# Side-chain preferences at a minibinder interface with a bacilliredoxin

## The starting design and its site

The starting design is an 80-residue minibinder that lays its fourth strand and its helix against a bacterial bacilliredoxin of the BrxA/BrxB family. All structures and all shifts in binding described here come from computation, not experiment.

Target sequence: MKNMIENGSSVIMVNSVCGCAAANARPGVISSLNNEKTPNNLFTVFAGVDREATDSARELMFPFPPSSPCIALFKDGELVHMLERHHIEGRDASLISENLKQAYDEFC

Starting binder sequence: DMEFIREEKLEEEGNLVAYLRAERDKEDKEYKVWSVQFYRKGKKTPILREILKGKFDPEEAEKFLREEAPKIFKELLPIQ

Modelled complex:
Amino acid sequence: MKNMIENGSSVIMVNSVCGCAAANARPGVISSLNNEKTPNNLFTVFAGVDREATDSARELMFPFPPSSPCIALFKDGELVHMLERHHIEGRDASLISENLKQAYDEFC
Amino acid sequence: DMEFIREEKLEEEGNLVAYLRAERDKEDKEYKVWSVQFYRKGKKTPILREILKGKFDPEEAEKFLREEAPKIFKELLPIQ
């Protein structure tokens, strides 16, 4: 995954197959694309289904501990914004979306 | 490193199209990448890629991706 995010802006979303905490993560990320500035690339991986892709994504998110769901924004391979499970769980997709749009406006 | 196996159009509506893409490592044929890629027509970069990579059963991976792809497609339609 490192080569895939090396240039430009990229979002990686680690989905969770367990628990309803992830229910709003993907809709929030997708609705955040309704913004003037957006990332160049968007990737999703599933924790618990695809351990190797998930581990690869989490290595790029150092020093943050493993979290699912999580949403990470990269600019030119550097992590610049991170939503961990506690930023996502219990939140409406619109709140997640607005958080991401503000990050896009700053870093994209 | 990776060799192409197959690409299949899963769904198309308006300006949005989804493709299933399958690749595997040339040296370790158990190491695979299955993905669904969502494009606006005429664009070279997909809007979103859902990726499974590693050592998995291809039939189970395709079942999972085919179940998820319509959900993602529906979520992407209003964004156009």

The binder's fourth strand pairs with a target strand, with backbone hydrogen bonds running from binder Arg49 and Ile51 to target Leu42 and Thr44. On the binder's helix, Phe64 rests against target Phe46 and Val49, while Glu68 and Glu75 form salt bridges with target Arg26. Binder Leu76 and Ile79 cover target Ile30.

Every replacement is in the binder. Each design is made from, and compared with, the best one so far, called the incumbent.

## The paired strand and the helix beside it

The first design combines arginine 49 to lysine, lysine 55 to arginine and lysine 71 to glutamine. It ranks about level with the start and is not kept. Lys49 preserves the strand pairing and the contact with target Phe43. Arg55 adds a backbone hydrogen bond to target Glu52, with no evident net benefit.

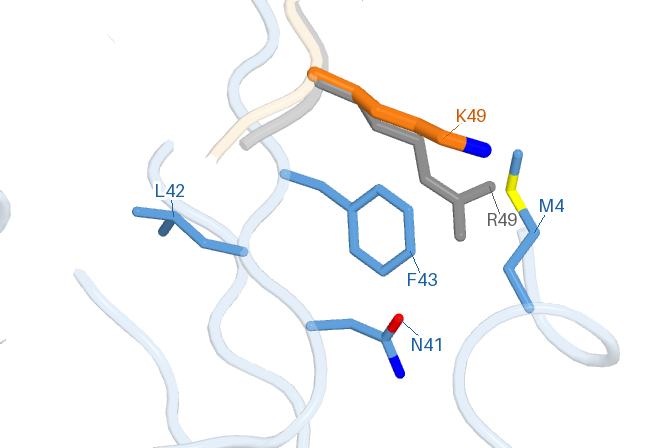
Arginine 49 to lysine near target Leu42 and Phe43, with the old side chain in gray, the new one in orange and target residues in blue. Only one of the repeated predictions is pictured each time, with dashes for its possible hydrogen bonds; the text counts only contacts that most of the models share.

Changing lysine 53 to glutamate leaves the ranking essentially unchanged, and the incumbent stays. This strand position keeps its backbone hydrogen bond to target Asp50 but loses contact with target Ala53. Its positive charge appears dispensable.

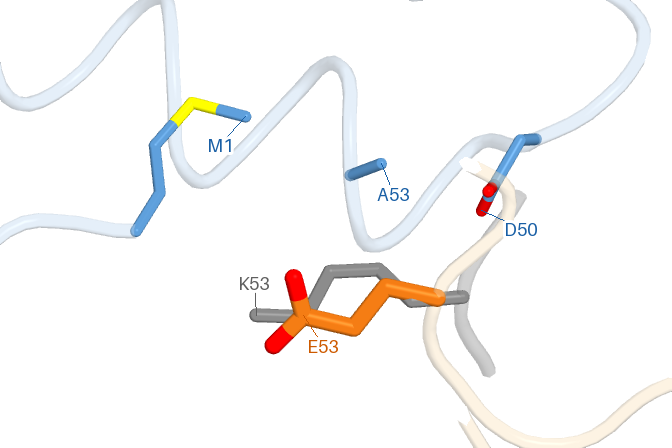
Lysine 53 to glutamate, with target Met1, Asp50 and Ala53.

With isoleucine 51 to leucine, the design ranks better and becomes the incumbent. Both isomers touch target Met4 and Phe43 and pair with the backbone of target Thr44. The gains lie nearby: binder Arg49 hydrogen-bonds to target Asn41 and binder Glu50 settles against target Thr44, although binder Ile79 leaves target Asn34. Moving the side-chain branch away from the backbone may let the strand seat more comfortably.

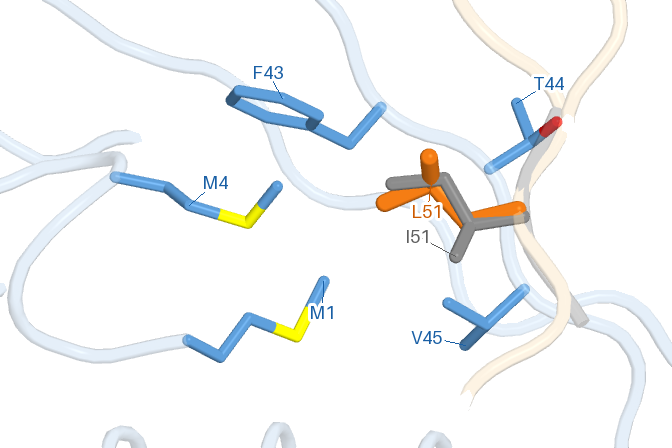
Isoleucine 51 to leucine, with target Met4, Phe43 and Thr44.

Leucine 52 to glutamate, phenylalanine 64 to histidine and glutamate 75 to arginine together rank far worse. The new residues cannot be placed reliably, so only the old contacts offer clues. The design swaps two nonpolar contact residues for polar ones and puts a positive charge where a salt bridge to target Arg26 was. Any of these could contribute.

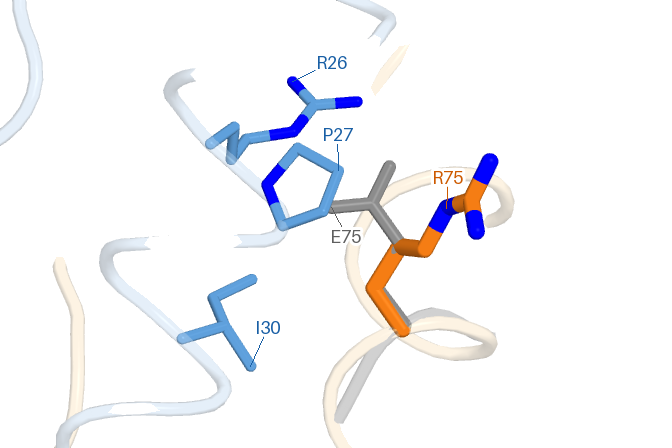
Glutamate 75 to arginine, overlaid on the incumbent's pose, with target Arg26, Pro27 and Ile30.

A design carrying isoleucine 47 to methionine, arginine 49 to tyrosine and leucine 51 to tyrosine ranks worse. Backbone pairing survives, and position 47 remains peripheral. However, Tyr49 lacks the hydrogen bond to target Asn41, and Tyr51 exchanges target Met4 and Phe43 for Met1 and Val45. The ring may be too large for the space leucine occupies, though its effect is not isolated.

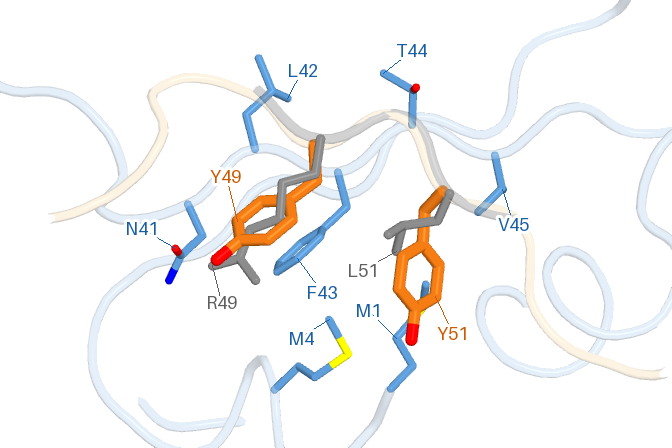
Leucine 51 to tyrosine and arginine 49 to tyrosine, with target Met1, Met4, Asn41, Phe43 and Val45.

On the helix, glutamate 68 to tryptophan ranks worse than the incumbent. The glutamate pairs with target Arg26 and leans on target Phe46, whereas the tryptophan's placement is uncertain. Losing the charge, adding bulk, or both could account for the result.

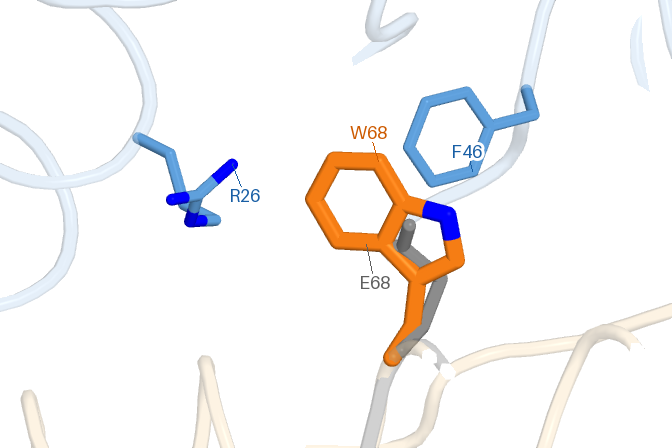
Glutamate 68 to tryptophan, with target Arg26 and Phe46.

## Along the strand and into the flanking loops

Valine 33 to isoleucine, threonine 45 to lysine and lysine 71 to glutamate make no appreciable difference to the ranking and are not carried forward. From its loop, Lys45 hydrogen-bonds to target Asn41 and the backbone of target Asn40, which threonine only grazes. Positions 33 and 71 make little or no contact. Polar bonds at an interface rim often yield little because water competes for them.

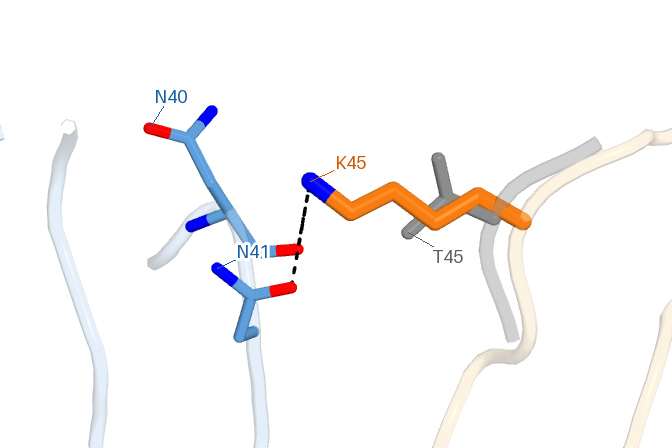
Threonine 45 to lysine, with target Asn40 and Asn41.

The replacement of glutamate 50 to histidine ranks worse. Histidine still hydrogen-bonds to target Thr44, but both it and binder Leu48 lack the incumbent's packing against that residue. Preserving the hydrogen bond seems insufficient when the surrounding fit loosens.

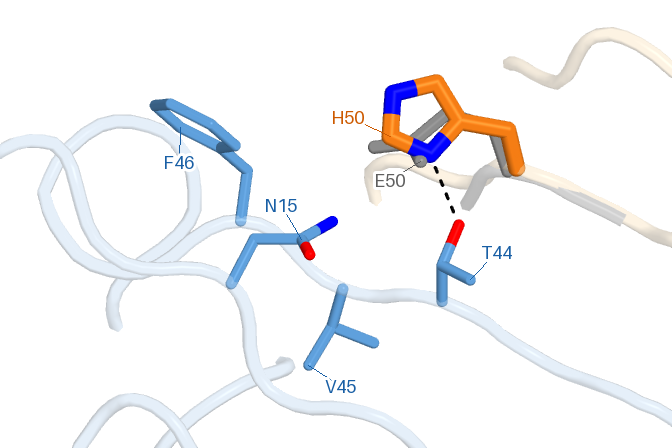
Glutamate 50 to histidine, with target Thr44, Val45 and Phe46.

Pairing isoleucine 72 to glutamine with isoleucine 79 to methionine gives a design that ranks worse. In the incumbent, Ile72 lies against target Arg26, and Ile79 against target Ile30 and Ser31. No dependable pose emerges for the new residues, so the contacts cannot say which replacement is responsible.

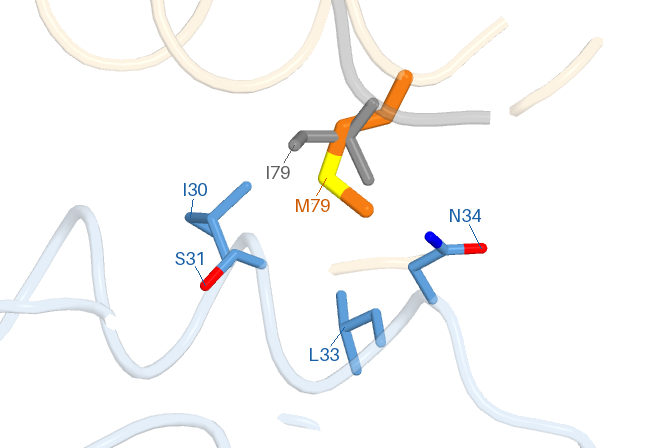
Isoleucine 79 to methionine, with target Ile30, Ser31, Leu33 and Asn34.

Lysine 53 to methionine ranks better, and this design takes over as incumbent. Methionine retains the backbone hydrogen bond to target Asp50 and the contact with target Ala53, and also reaches target Met1. Binder Lys55 gains a backbone hydrogen bond to target Glu52 as binder Tyr31 loses touch with it, and binder Ile79 regains target Asn34. Since glutamate at position 53 makes little difference, added nonpolar contact is a likelier explanation than removal of the positive charge.

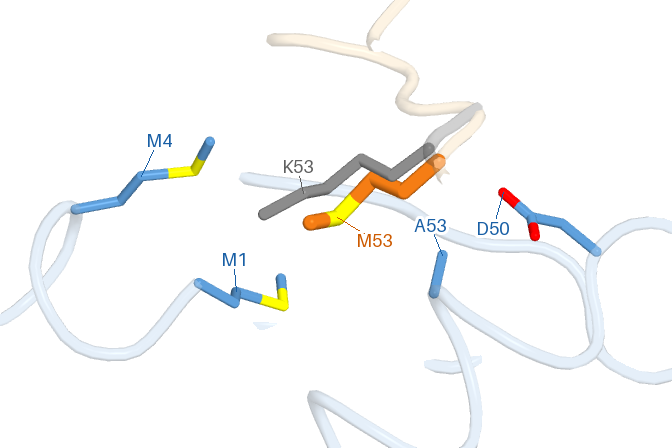
Lysine 53 to methionine, with target Met1, Met4, Asp50 and Ala53.

## The target's Arg26 helix and the adjoining strand

After isoleucine 72 to methionine, the design ranks about the same, so isoleucine stays. Methionine touches target Ile30 as well as Arg26. Meanwhile binder Leu48 loses target Ile30 and binder Glu50 loses target Thr44, which suggests that contact is merely redistributed.

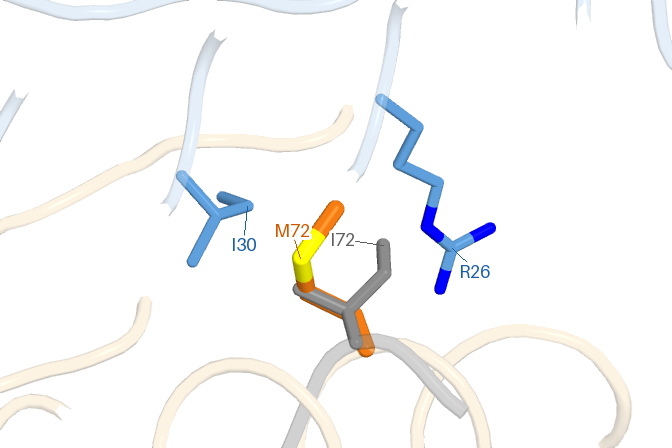
Isoleucine 72 to methionine, with target Arg26 and Ile30.

The combination of threonine 45 to glutamate, leucine 51 to isoleucine and methionine 53 to lysine ranks far worse. Position 53 no longer reaches target Met1, binder Glu50 disengages from target Thr44, and Glu45 finds no lasting partner. The decline is consistent with undoing both retained replacements, although Glu45 may share the responsibility.

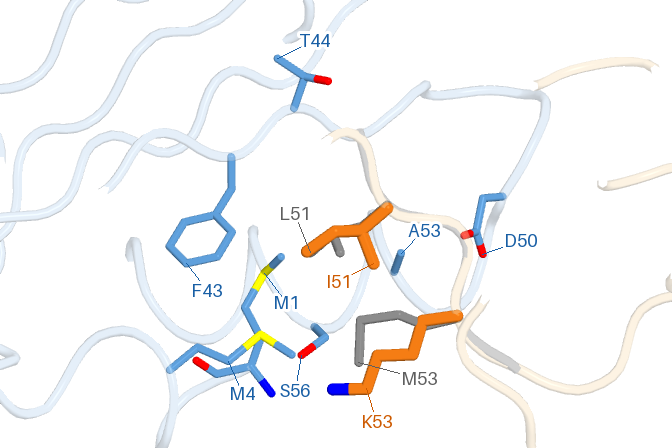
Leucine 51 to isoleucine and methionine 53 to lysine, with target Met1, Met4, Phe43 and Asp50.

Arginine 49 to glutamine, together with isoleucine 72 to aspartate, ranks better, and both are carried forward. Gln49 keeps the strand pairing and the contact with target Phe43. Asp72 lies against target Arg26 and Ile30 and adds a salt bridge to the arginine. That bridge is a plausible source of the gain, but this design does not separate the replacements. The improvement comes even though binder Lys71 brings a like charge near target Arg26 and binder Leu48 loses some packing.

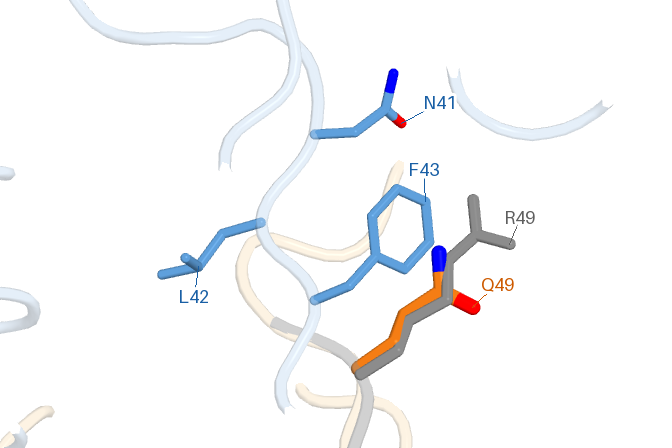
Arginine 49 to glutamine, with target Asn41, Leu42 and Phe43.

With tyrosine 31 to arginine, valine 33 to isoleucine and leucine 48 to methionine, the design ranks better and replaces the incumbent. Arg31, on the binder's third strand, forms a salt bridge with target Glu52 where tyrosine has no stable contact. The longer, flexible Met48 spans target Leu42 and Ile30, while the incumbent's leucine reaches only the former. Ile33 just brushes target Met4, which binder Met53 now contacts. Both charge pairing and packing may help, in unknown shares.

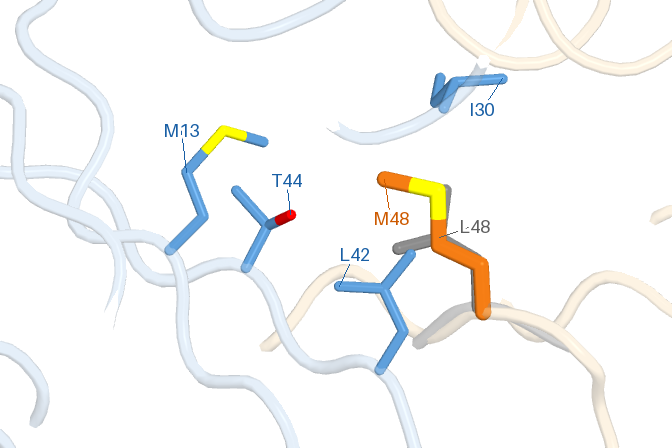
Leucine 48 to methionine, with target Met13, Ile30, Leu42 and Thr44.

## Around target Phe43, Phe46 and Arg26

A design with glutamine 49 to leucine, glutamate 50 to aspartate and phenylalanine 64 to valine ranks worse. Each position keeps its partners, and Asp50 even adds a hydrogen bond to target Thr44. Binder Leu51 does slip off target Phe43, and valine offers less surface to target Phe46 and Val49, but the contacts explain the result only partly.

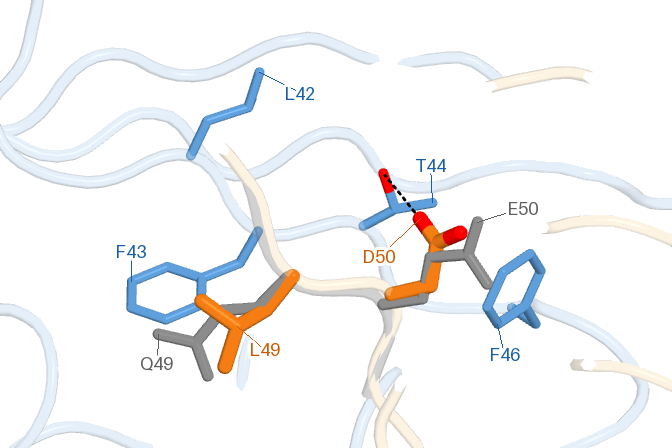
Glutamine 49 to leucine and glutamate 50 to aspartate, with target Leu42, Phe43, Thr44 and Phe46.

Glutamate 50 to alanine, leucine 51 to valine and leucine 52 to isoleucine jointly rank worse. The shorter Val51 holds its backbone pairing but does not reach target Phe43, while Ala50 and Ile52 retain their partners. The binder's helix also loses some packing against target Phe46 and Arg26. The result fits a preference for leucine at position 51 without proving it.

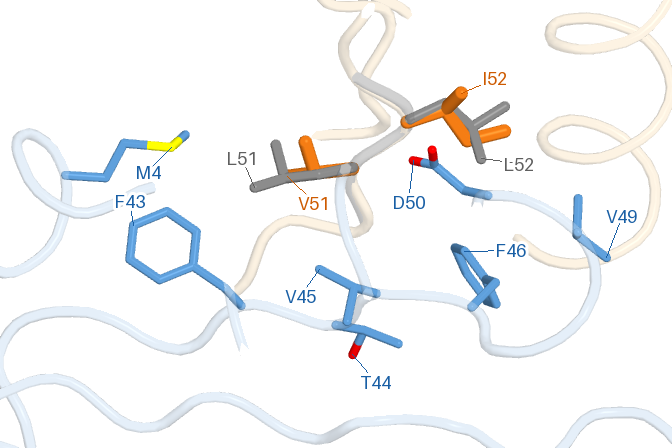
Leucine 51 to valine and leucine 52 to isoleucine, with target Phe43, Thr44 and Asp50.

When methionine 48 to alanine, glutamate 50 to glycine and aspartate 72 to leucine are combined, the design ranks far worse. Ala48 falls short of target Ile30, Gly50 hardly meets target Phe46, and Leu72 cannot form the salt bridge with target Arg26. Glycine also tends to destabilize strands, so several causes are possible.

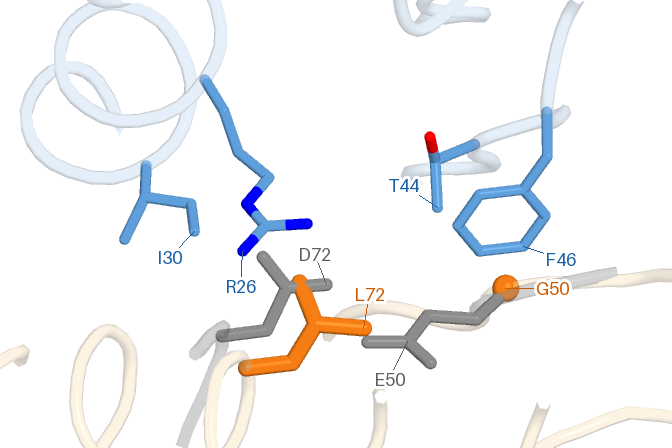
Aspartate 72 to leucine and glutamate 50 to glycine, with target Arg26, Ile30, Thr44 and Phe46.

On its own, phenylalanine 64 to histidine ranks worse. Histidine still meets target Phe46 and Val49, though binder Glu75 stops packing against target Arg26. The smaller, more polar ring probably suits this nonpolar patch less well, in keeping with the earlier designs that give up Phe64.

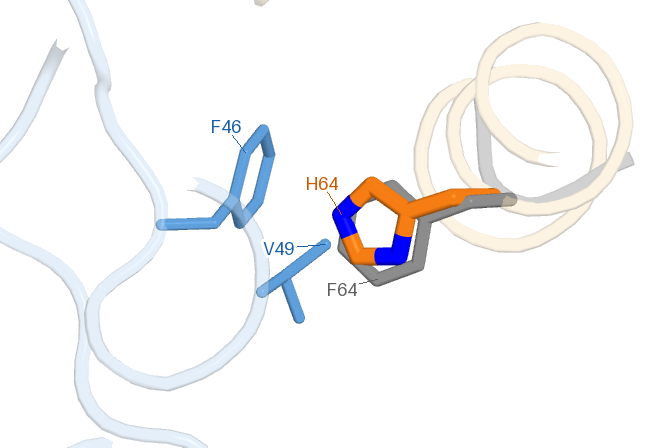
Phenylalanine 64 to histidine, with target Phe46 and Val49.

As a single replacement, aspartate 72 to leucine ranks far worse. Leucine stays against target Arg26 but loses the salt bridge and the contact with target Ile30. Binder Glu75 forms its own bridge to the arginine and binder Lys71 withdraws its like charge, yet these shifts do not compensate. Because isoleucine and methionine rank alike here, and the design containing glutamine ranks worse, a short acidic side chain appears to be what this position rewards.

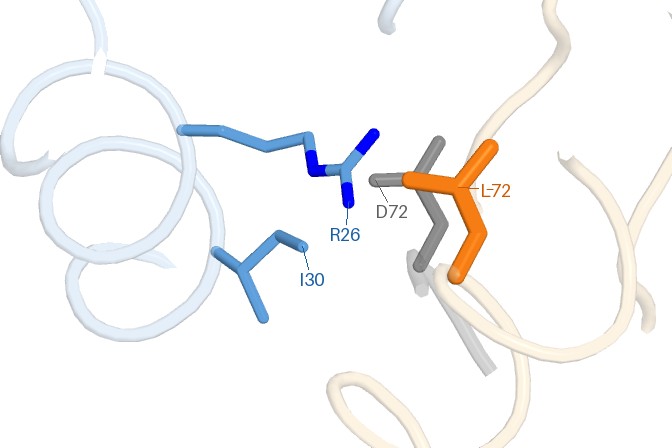
Aspartate 72 to leucine, with target Arg26 and Ile30.

## The whole interface

The best design ranks far better than the start, and its interface is predicted with confidence. It carries tyrosine 31 to arginine, valine 33 to isoleucine, leucine 48 to methionine, arginine 49 to glutamine, isoleucine 51 to leucine, lysine 53 to methionine and isoleucine 72 to aspartate.

Final binder sequence: DMEFIREEKLEEEGNLVAYLRAERDKEDKERKIWSVQFYRKGKKTPIMQELLMGKFDPEEAEKFLREEAPKDFKELLPIQ

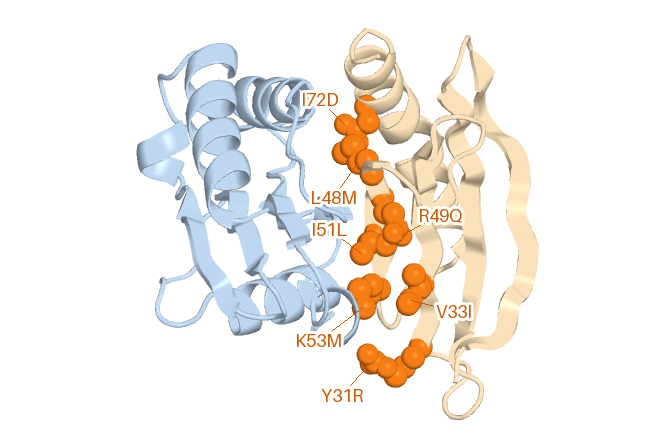
The final complex, with the target in pale blue, the binder in pale orange and side chains that differ from the start as orange spheres.

The predictions favor a binder strand whose backbone at positions 49 and 51 pairs with target Leu42 and Thr44. On that strand they prefer leucine at 51 against target Phe43, and a long nonpolar methionine at 53 reaching target Met1, Met4 and Ala53. On the helix they favor aspartate at 72 and glutamate at 68 beside target Arg26, with phenylalanine at 64 over target Phe46 and Val49. Binder Met48, Leu76 and Ile79 supply nonpolar cover for target Ile30, and binder Arg31 pairs with target Glu52, though none of these is tested alone.

The predictions disfavor leucine in place of binder Asp72, tryptophan at 68 and histidine at 50 or 64. With less certainty, they also argue against tyrosine or valine at 51 and against trimming positions 48 and 50 to very small residues. Extra hydrogen bonds from the binder's loops bring no clear gain in predicted binding.